The target was a YchJ-like middle NTF2-like domain-containing protein from Bacteroidota, and the sequence used may represent a single domain of it. The site lay across a set of β-strands and the adjoining helices and loops. The binder was a 121-residue nanobody (VHH), numbered here sequentially along its chain.

Target sequence: MNCYCGSLKPYKNCCEIAHNQLAQVKTAEQLMRSRYSAFVLANGDYLMESHHSSTRPIKEKKAITNWAKSVQWIKLEVLETSKGKEQDNEGTVTFNAYFYENGNVEVIHEKSAFIKENNTWKYLGYSK

Starting nanobody: EVKLVESGGGLVQPGGSLRLSCAASGRFNSVGPMGWYRQTPGKQRDLVAGIGSLGSTNYGDSVKGRFTISRDNTKNTVYLQMNSLKPEDTAVYYCAARVFLSYFSPPERYWGQGTQVTVSS

Predicted complex (target, then binder):
Amino acid sequence: MNCYCGSLKPYKNCCEIAHNQLAQVKTAEQLMRSRYSAFVLANGDYLMESHHSSTRPIKEKKAITNWAKSVQWIKLEVLETSKGKEQDNEGTVTFNAYFYENGNVEVIHEKSAFIKENNTWKYLGYSK
Amino acid sequence: EVKLVESGGGLVQPGGSLRLSCAASGRFNSVGPMGWYRQTPGKQRDLVAGIGSLGSTNYGDSVKGRFTISRDNTKNTVYLQMNSLKPEDTAVYYCAARVFLSYFSPPERYWGQGTQVTVSS
Repeated sequence: MNCYCGSLKPYKNCCEIAHNQLAQVKTAEQLMRSRYSAFVLANGDYLMESHHSSTRPIKEKKAITNWAKSVQWIKLEVLETSKGKEQDNEGTVTFNAYFYENGNVEVIHEKSAFIKENNTWKYLGYSK
Repeated sequence: EVKLVESGGGLVQPGGSLRLSCAASGRFNSVGPMGWYRQTPGKQRDLVAGIGSLGSTNYGDSVKGRFTISRDNTKNTVYLQMNSLKPEDTAVYYCAARVFLSYFSPPERYWGQGTQVTVSS
């Protein structure tokens, strides 16, 4: 079974590696894919740990997790990356995430900013 | 500081038409589902029409065939074309939208201030 993030690898050879050890994530795109898979799995602990400490929504962990469970995730489409390679300290990933909610197909389009914190990739927030 | 601004309400005779519009403005990543609700005094808000970010639509039974919802994602604006209006369509019409402030946060629902639609001879 291919990973939830839309890579051609099994989950256990893709996002599960990140979910078991965040430090194994080498690029911003890998982090983005692993966070999408964590939304599919409603893995709130991973979503908090992979979020930059300055923007981490600890108080909203339950609300985020409950929302992730309430929708049917369809696919992730990575559109563009800027920097975010292993040697970089920052980068962006632009994507579409598709899901069913209340009988509608919905899409989230975001240019997400990522930055290293203690040499570990973290989600910072959206970038416009 | 997300705001929804409605326009297009008013007084119209039975059989007439009105077009409502509602634009989302402020700081946000994207606008998800949008819709129109209506409320008469003493009643809860009822769904009139909804539209998903990819254009799928749904309608309340009493307006199906007479009202058409559409949206312009470049303007973050939703429209309601109301044809063949009846006195029972008289209500305050509210725009609603679920707005994504970021992908990694739950969407938040916002409401407009409402616009009065009155259908009477």

All structures and changes in binding described here were computed, and none was measured. Each candidate was made from, and compared with, the best design at that point, termed the parent sequence. The starting nanobody could not be placed reliably on the target.

## Candidate 1: Ser102→Pro

The predicted affinity of the Ser102→Pro variant decreased, and the parent sequence was kept. Proline removes a hydroxyl and restricts the backbone at this CDR3 position, but neither design had a dependable binding geometry from which to explain the decline.

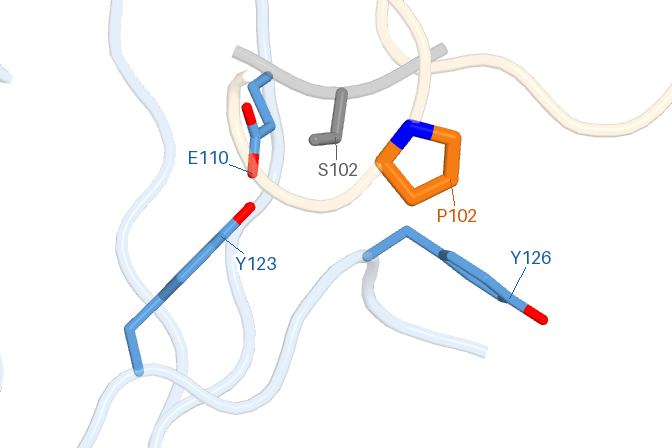
Ser102→Pro with target Glu110, Tyr123 and Tyr126; close-ups show the old side chain in gray, the new one in orange and target residues in blue. Here and below, any dashes link polar atoms that lie close in one sampled model; the text counts only contacts that most of the models share.

## Candidate 2: Phe28→His

With Phe28→His in the binder, predicted binding held about steady, and the mutation was not adopted. A smaller, more polar ring replaced the phenyl group in CDR1, and the nanobody's placement remained uncertain.

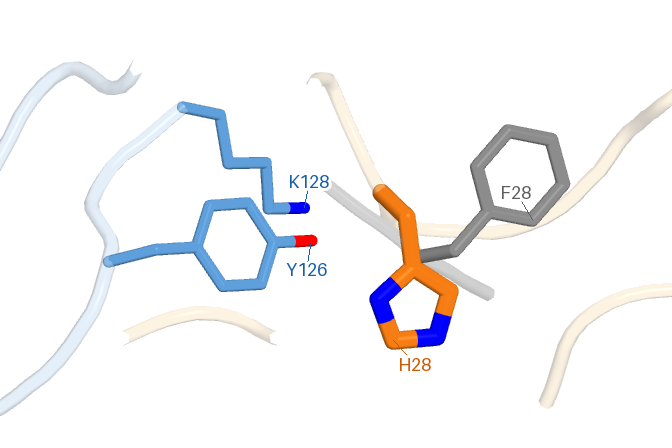
Phe28→His with target Tyr126 and Lys128.

## Candidate 3: Phe28→Glu, Arg98→Tyr, Ser102→Tyr

The computed outcome of Phe28→Glu, Arg98→Tyr and Ser102→Tyr was no real change in binding. CDR1 gained a negative charge, while CDR3 lost a positive one and became more aromatic. No well-defined complex emerged, and the parent sequence stood.

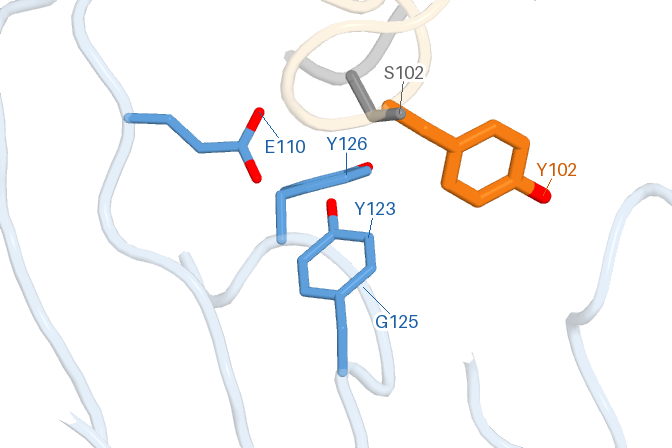
Ser102→Tyr with target Glu110, Tyr123, Gly125 and Tyr126.

## Candidate 4: Tyr103→Phe

After Tyr103→Phe, the nanobody was predicted to bind far more tightly, and this candidate became the parent sequence. The complex was now well defined. In CDR3, Phe103 occupied a pocket lined by target Tyr36, Phe39, Trp73, Phe95, Ala97 and Ile108, and its backbone hydrogen-bonded to target Glu110. Because the mutation removed only a hydroxyl, that group was probably too polar or too bulky for this largely hydrophobic pocket.

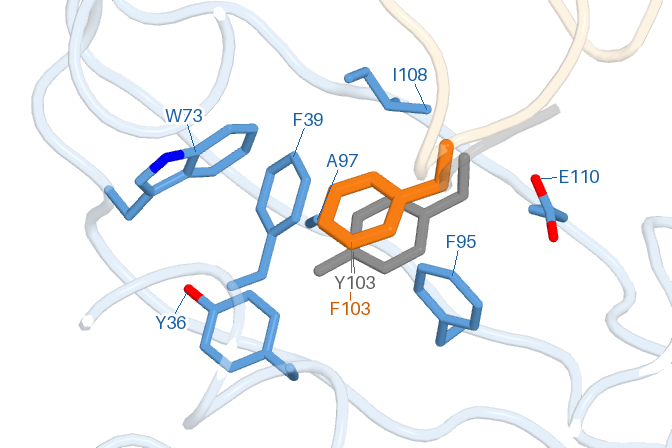
Tyr103→Phe with target Tyr36, Phe39, Trp73, Phe95, Ala97, Ile108 and Glu110.

## Candidate 5: Arg98→Met, Ser102→Val, Phe104→Asp

Grafting Arg98→Met, Ser102→Val and Phe104→Asp onto the parent sequence greatly loosened its predicted grip, and these CDR3 mutations were dropped. In the parent, Arg98 formed a salt bridge with target Glu101, Ser102 made only glancing contact, and Phe104 lay against target Met32, Arg35, Phe39, Leu47 and Tyr123. The variant could no longer be positioned with confidence. Removing the ion pair or bringing a carboxylate to a mostly nonpolar patch may have been responsible, but their effects were not separated.

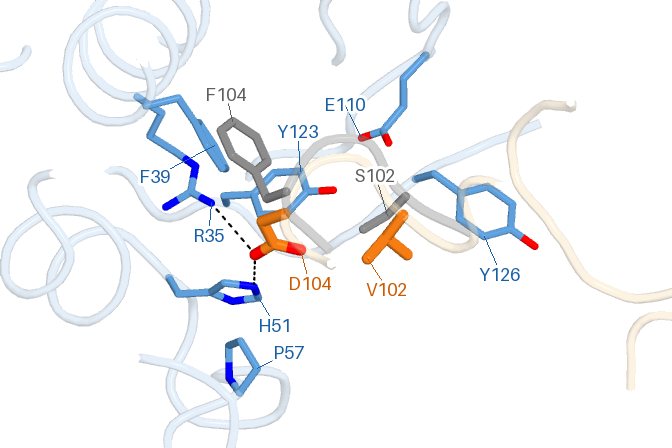
Phe104→Asp and Ser102→Val with target Arg35, Phe39, His51, Pro57, Glu110, Tyr123 and Tyr126.

## Candidate 6: Ser30→Gly

Ser30→Gly was predicted to be strongly affinity-reducing and was not retained. In CDR1, Ser30 had only grazed target Ile108 and His109, and glycine still grazed the latter. Elsewhere, however, binder Asn29 lost its hydrogen bond to the backbone of target His109, and binder Leu54 lost its packing against target Val107. Glycine's flexibility may have unsettled a loop shape that supported those contacts.

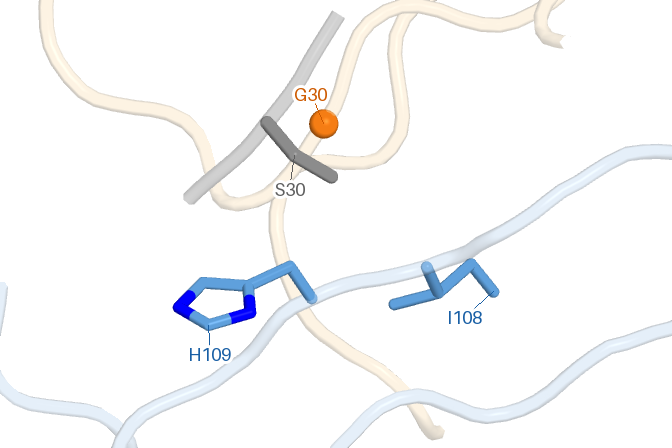
Ser30→Gly with target Ile108 and His109.

## Candidate 7: Ser105→Leu

The modelled affinity of the Ser105→Leu variant increased, and the mutation was carried forward. Serine at this CDR3 position had scarcely reached target Trp67, whereas leucine rested against target Pro57, in a loop, and Ile64, in a helix. The larger aliphatic side chain probably helped by covering nonpolar surface beyond serine's reach.

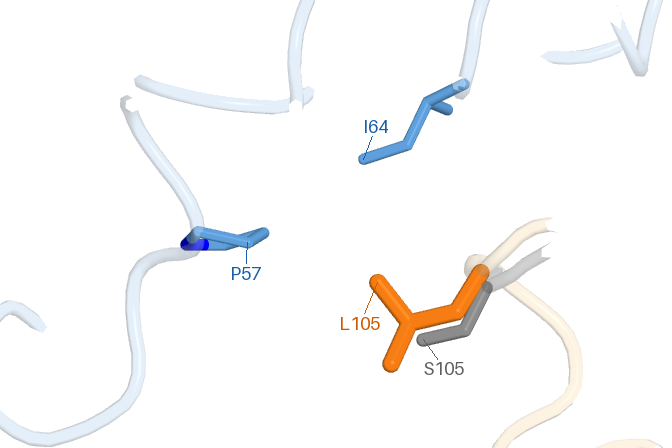
Ser105→Leu with target Pro57 and Ile64.

## Candidate 8: Phe100→Leu

With Phe100→Leu in the binder, predicted binding worsened sharply, and the parent sequence was kept. The CDR3 phenylalanine had contacted target Trp67, Phe99 and Ile108, of which leucine retained only Ile108. Binder Leu54 and Phe103 also lost packing against target Glu106 and Glu110, respectively, although binder Asn29 gained a hydrogen bond to Glu110. A ring appeared better suited than a branched chain to this aromatic patch.

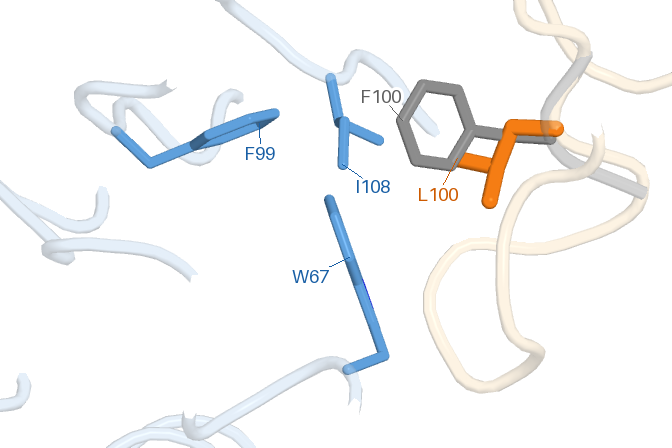
Phe100→Leu with target Trp67, Phe99 and Ile108.

## Candidate 9: Asn29→Phe

The outcome of Asn29→Phe was a large loss of predicted binding, and it was set aside. Both residues at this CDR1 position lay against target Glu110 and Tyr126, but only asparagine hydrogen-bonded to the backbone of target His109. Binder Phe103 also lost its packing against Glu110. The phenyl ring presumably could not compensate for the amide's polar link to the target strand.

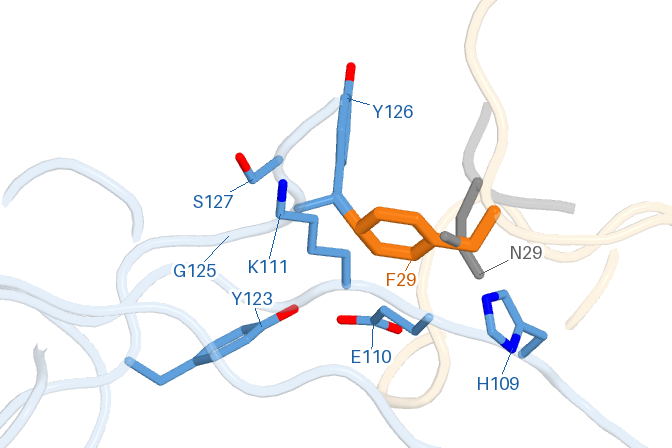
Asn29→Phe with target residues including His109, Glu110 and Tyr126.

## Candidate 10: Phe103→Asn

After Phe103→Asn, the nanobody was expected to bind far more loosely, so phenylalanine stayed. Asparagine contacted target Ile108 and hydrogen-bonded to target Glu110, but did not engage the pocket's aromatic walls. Binder Phe104 left target Arg35 for Trp73, Phe95 and Ile108, while binder Asn29 and Leu54 lost some packing. The neighbouring ring thus seemed a poor substitute for a hydrophobic anchor at position 103.

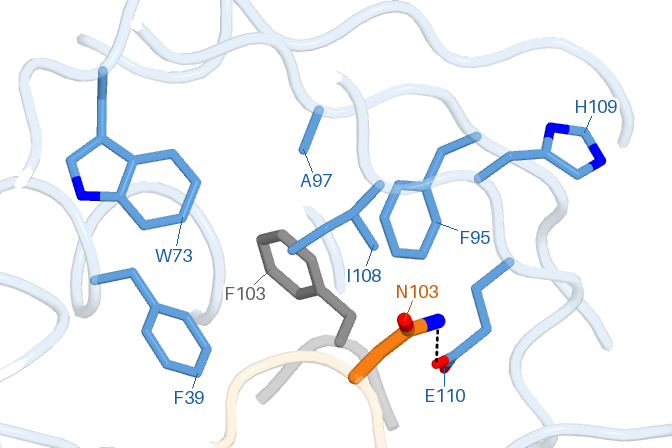
Phe103→Asn with target residues including Phe39, Trp73, Phe95, Ile108 and Glu110.

## Candidate 11: Arg98→Lys, Phe100→Tyr, Phe104→Gly

Adding Arg98→Lys, Phe100→Tyr and Phe104→Gly to the parent sequence improved its modelled grip, and all three were carried forward. Lys98 preserved the salt bridge to target Glu101, and Tyr100 kept contact with target Phe99 and Ile108, though not Trp67. Gly104 merely brushed the surface where the ring had packed.

Nearby, binder Phe103 exchanged packing against target Tyr36 and Glu110 for contact with Met32 and a hydrogen bond from its backbone to Tyr123. Binder Pro106 also reached target Glu60. Glycine may have let CDR3 settle more favourably, but no mutation could be credited individually.

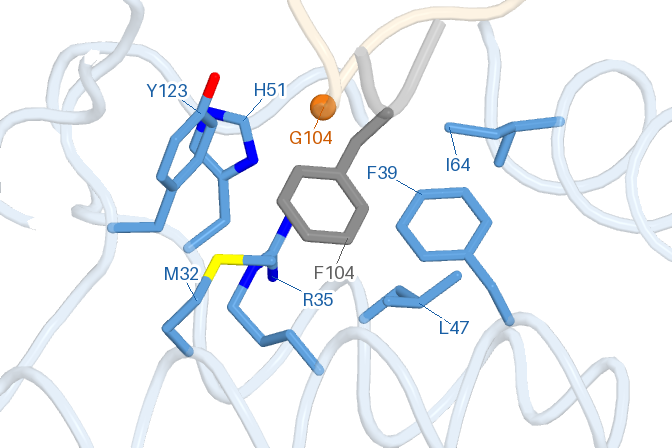
Phe104→Gly with target Met32, Arg35, Phe39, Leu47, His51, Ile64 and Tyr123.

## Candidate 12: Arg27→Asn

Arg27→Asn was computed to be roughly affinity-neutral and was not adopted. Either side chain at this CDR1 position only skimmed target Tyr126, consistent with a peripheral site where length and charge mattered little.

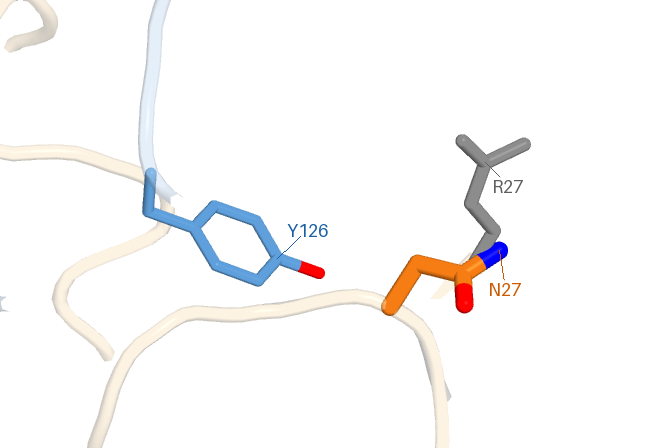
Arg27→Asn with target Tyr126.

## Candidate 13: Tyr100→Phe, Ser102→Lys, Leu105→Met

The predicted affinity of the variant carrying Tyr100→Phe, Ser102→Lys and Leu105→Met fell steeply, and it was discarded. In CDR3, Phe100 regained target Trp67, Lys102 lay against target Tyr126, and Met105 extended from target Pro57 to Glu60 and Ile64. These added contacts did not explain the decline. Among other shifts, binder Phe28 lost its backbone hydrogen bond to Tyr126 and binder Pro106 traded target Glu60 for Trp67. Crowding by lysine near Tyr126 was one possible cause, but it was not tested alone.

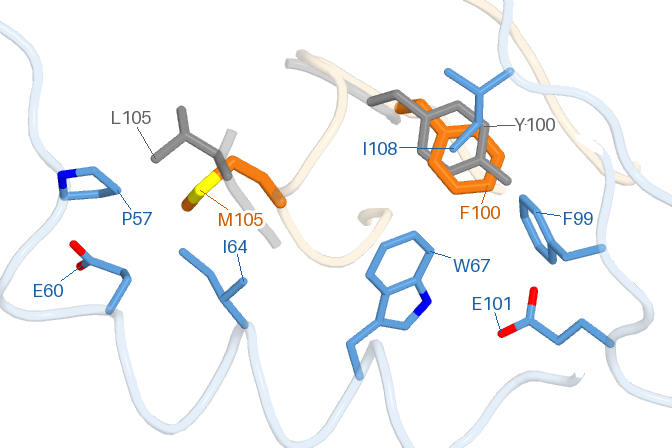
Tyr100→Phe and Leu105→Met with target residues including Pro57, Glu60, Ile64, Trp67, Phe99 and Ile108.

## Candidate 14: Pro33→Tyr, Phe103→Leu, Leu105→Asn

With Pro33→Tyr, Phe103→Leu and Leu105→Asn, modelled binding worsened greatly, and the parent sequence stood. In CDR1, Tyr33 contacted target Asn104 instead of Glu106. Leu103 reached target Phe39, Trp67 and Phe95, but gave up Met32, Trp73, Ala97, Ile108 and the backbone hydrogen bond to Tyr123. Asn105 hardly met target Pro57. Poorer pocket filling and reduced nonpolar contact at position 105 would fit the earlier single mutations, although their shares here were unresolved.

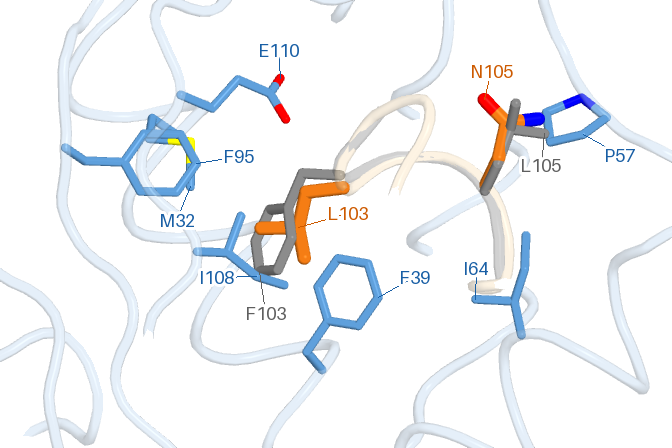
Phe103→Leu and Leu105→Asn with target Met32, Phe39, Pro57, Ile64, Phe95, Ile108 and Glu110.

## Candidate 15: Pro107→Leu

Pro107→Leu resulted in a predicted loss of binding and was not kept. Both residues at this CDR3 position sat against target Trp67, and binder Ser102 gained a hydrogen bond to target Tyr123, so the contacts offered no clear explanation. Proline's rigidity may have helped hold the loop in shape.

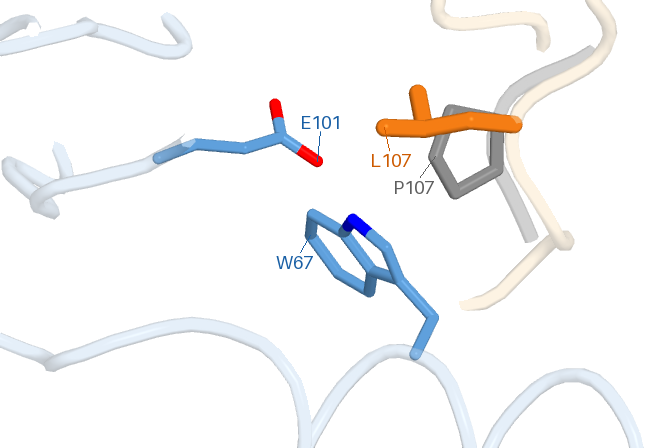
Pro107→Leu with target Trp67 and Glu101.

## Candidate 16: Asn29→Phe, Leu54→Asp, Lys98→Gly

After Asn29→Phe, Leu54→Asp and Lys98→Gly, the nanobody was predicted to bind far more weakly, and the parent sequence was retained. No reliable arrangement of the complex remained. The mutations removed the CDR1 amide that bonded to target His109, the CDR2 leucine that covered target Val105 and Val107, and the CDR3 charge paired with target Glu101. Asn29→Phe had already been unfavourable alone, whereas the costs of the other two could only be inferred.

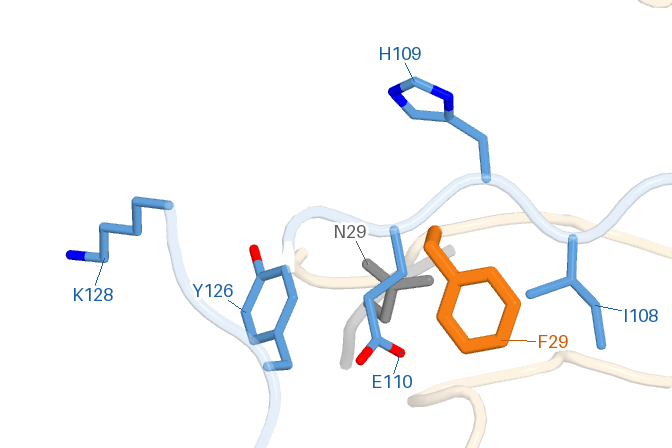
Asn29→Phe with target Ile108, His109, Glu110, Tyr126 and Lys128.

## Candidate 17: Pro33→Tyr, Leu54→Val, Pro106→Tyr

Introducing Pro33→Tyr, Leu54→Val and Pro106→Tyr loosened the predicted grip of the parent sequence, and none was adopted. Tyr33 only grazed target Asn104 and Glu106, while Val54 preserved contact with target Val105 and Val107. Tyr106 kept proline's contacts with target Glu60, Ala63 and Ile64, adding Trp67 and a hydrogen bond to Glu60. Binder Tyr100 also reached Trp67, but binder Phe103 lost its backbone hydrogen bond to target Tyr123. Replacing either proline may have disturbed the loops enough to outweigh the gains.

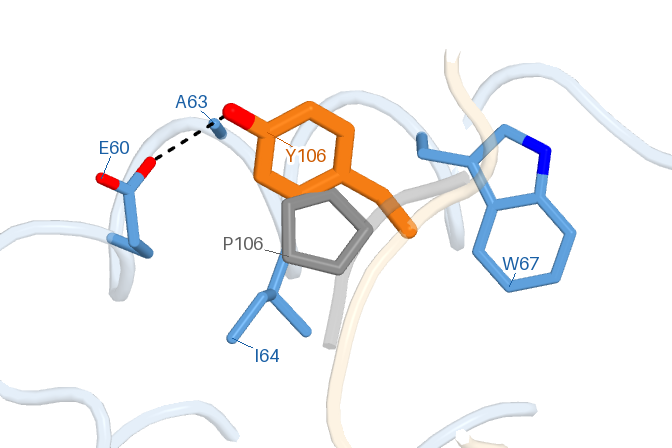
Pro106→Tyr with target Glu60, Ala63, Ile64 and Trp67.

## Final design and preferences of the target

Candidate 11 ranked best overall, with a confidently modelled interface and far better predicted binding than the starting nanobody. It carried Arg98→Lys, Phe100→Tyr, Tyr103→Phe, Phe104→Gly and Ser105→Leu, all in CDR3.

Final sequence: EVKLVESGGGLVQPGGSLRLSCAASGRFNSVGPMGWYRQTPGKQRDLVAGIGSLGSTNYGDSVKGRFTISRDNTKNTVYLQMNSLKPEDTAVYYCAAKVYLSFGLPPERYWGQGTQVTVSS

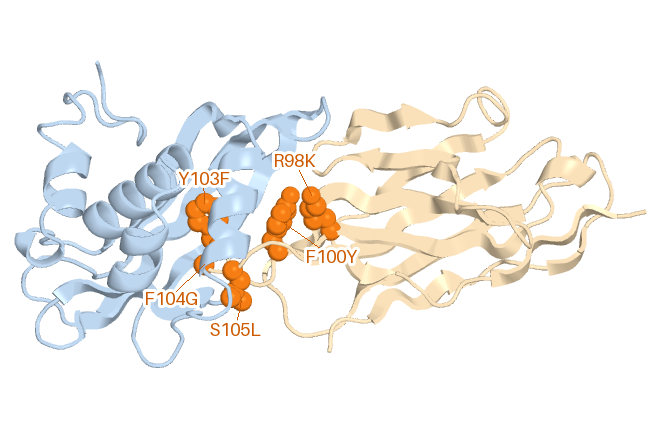
The final complex, with the target in pale blue, the binder in pale orange and side chains that differ from the start as orange spheres.

The predictions favoured an interface anchored by binder Phe103, with its ring in the target's hydrophobic pocket and its backbone bonded to target Glu110 and Tyr123. Around it, they favoured an aromatic residue at binder position 100 against target Phe99 and Ile108, leucine at 105 against target Pro57, and prolines at 106 and 107 along the helix bearing target Ile64 and Trp67. The preferred designs kept a positive charge at 98 opposite target Glu101, and glycine at 104 was favoured as part of a combination.

Outside CDR3, the preferred model held the target strands through binder Asn29, bonded to the backbone of target His109 and apparently supported by binder Ser30, and through an aliphatic residue at 54 against target Val105 and Val107. Binder Ser53 and Ser56 added hydrogen bonds there, although neither was varied.

The predictions argued against tyrosine or asparagine at binder position 103, leucine at 100 or 107, phenylalanine at 29, glycine at 30 and, in the starting background, proline at 102. Extra contacts did not by themselves improve predicted binding, and variants that gave up hydrogen bonds involving either partner's backbone consistently ranked lower.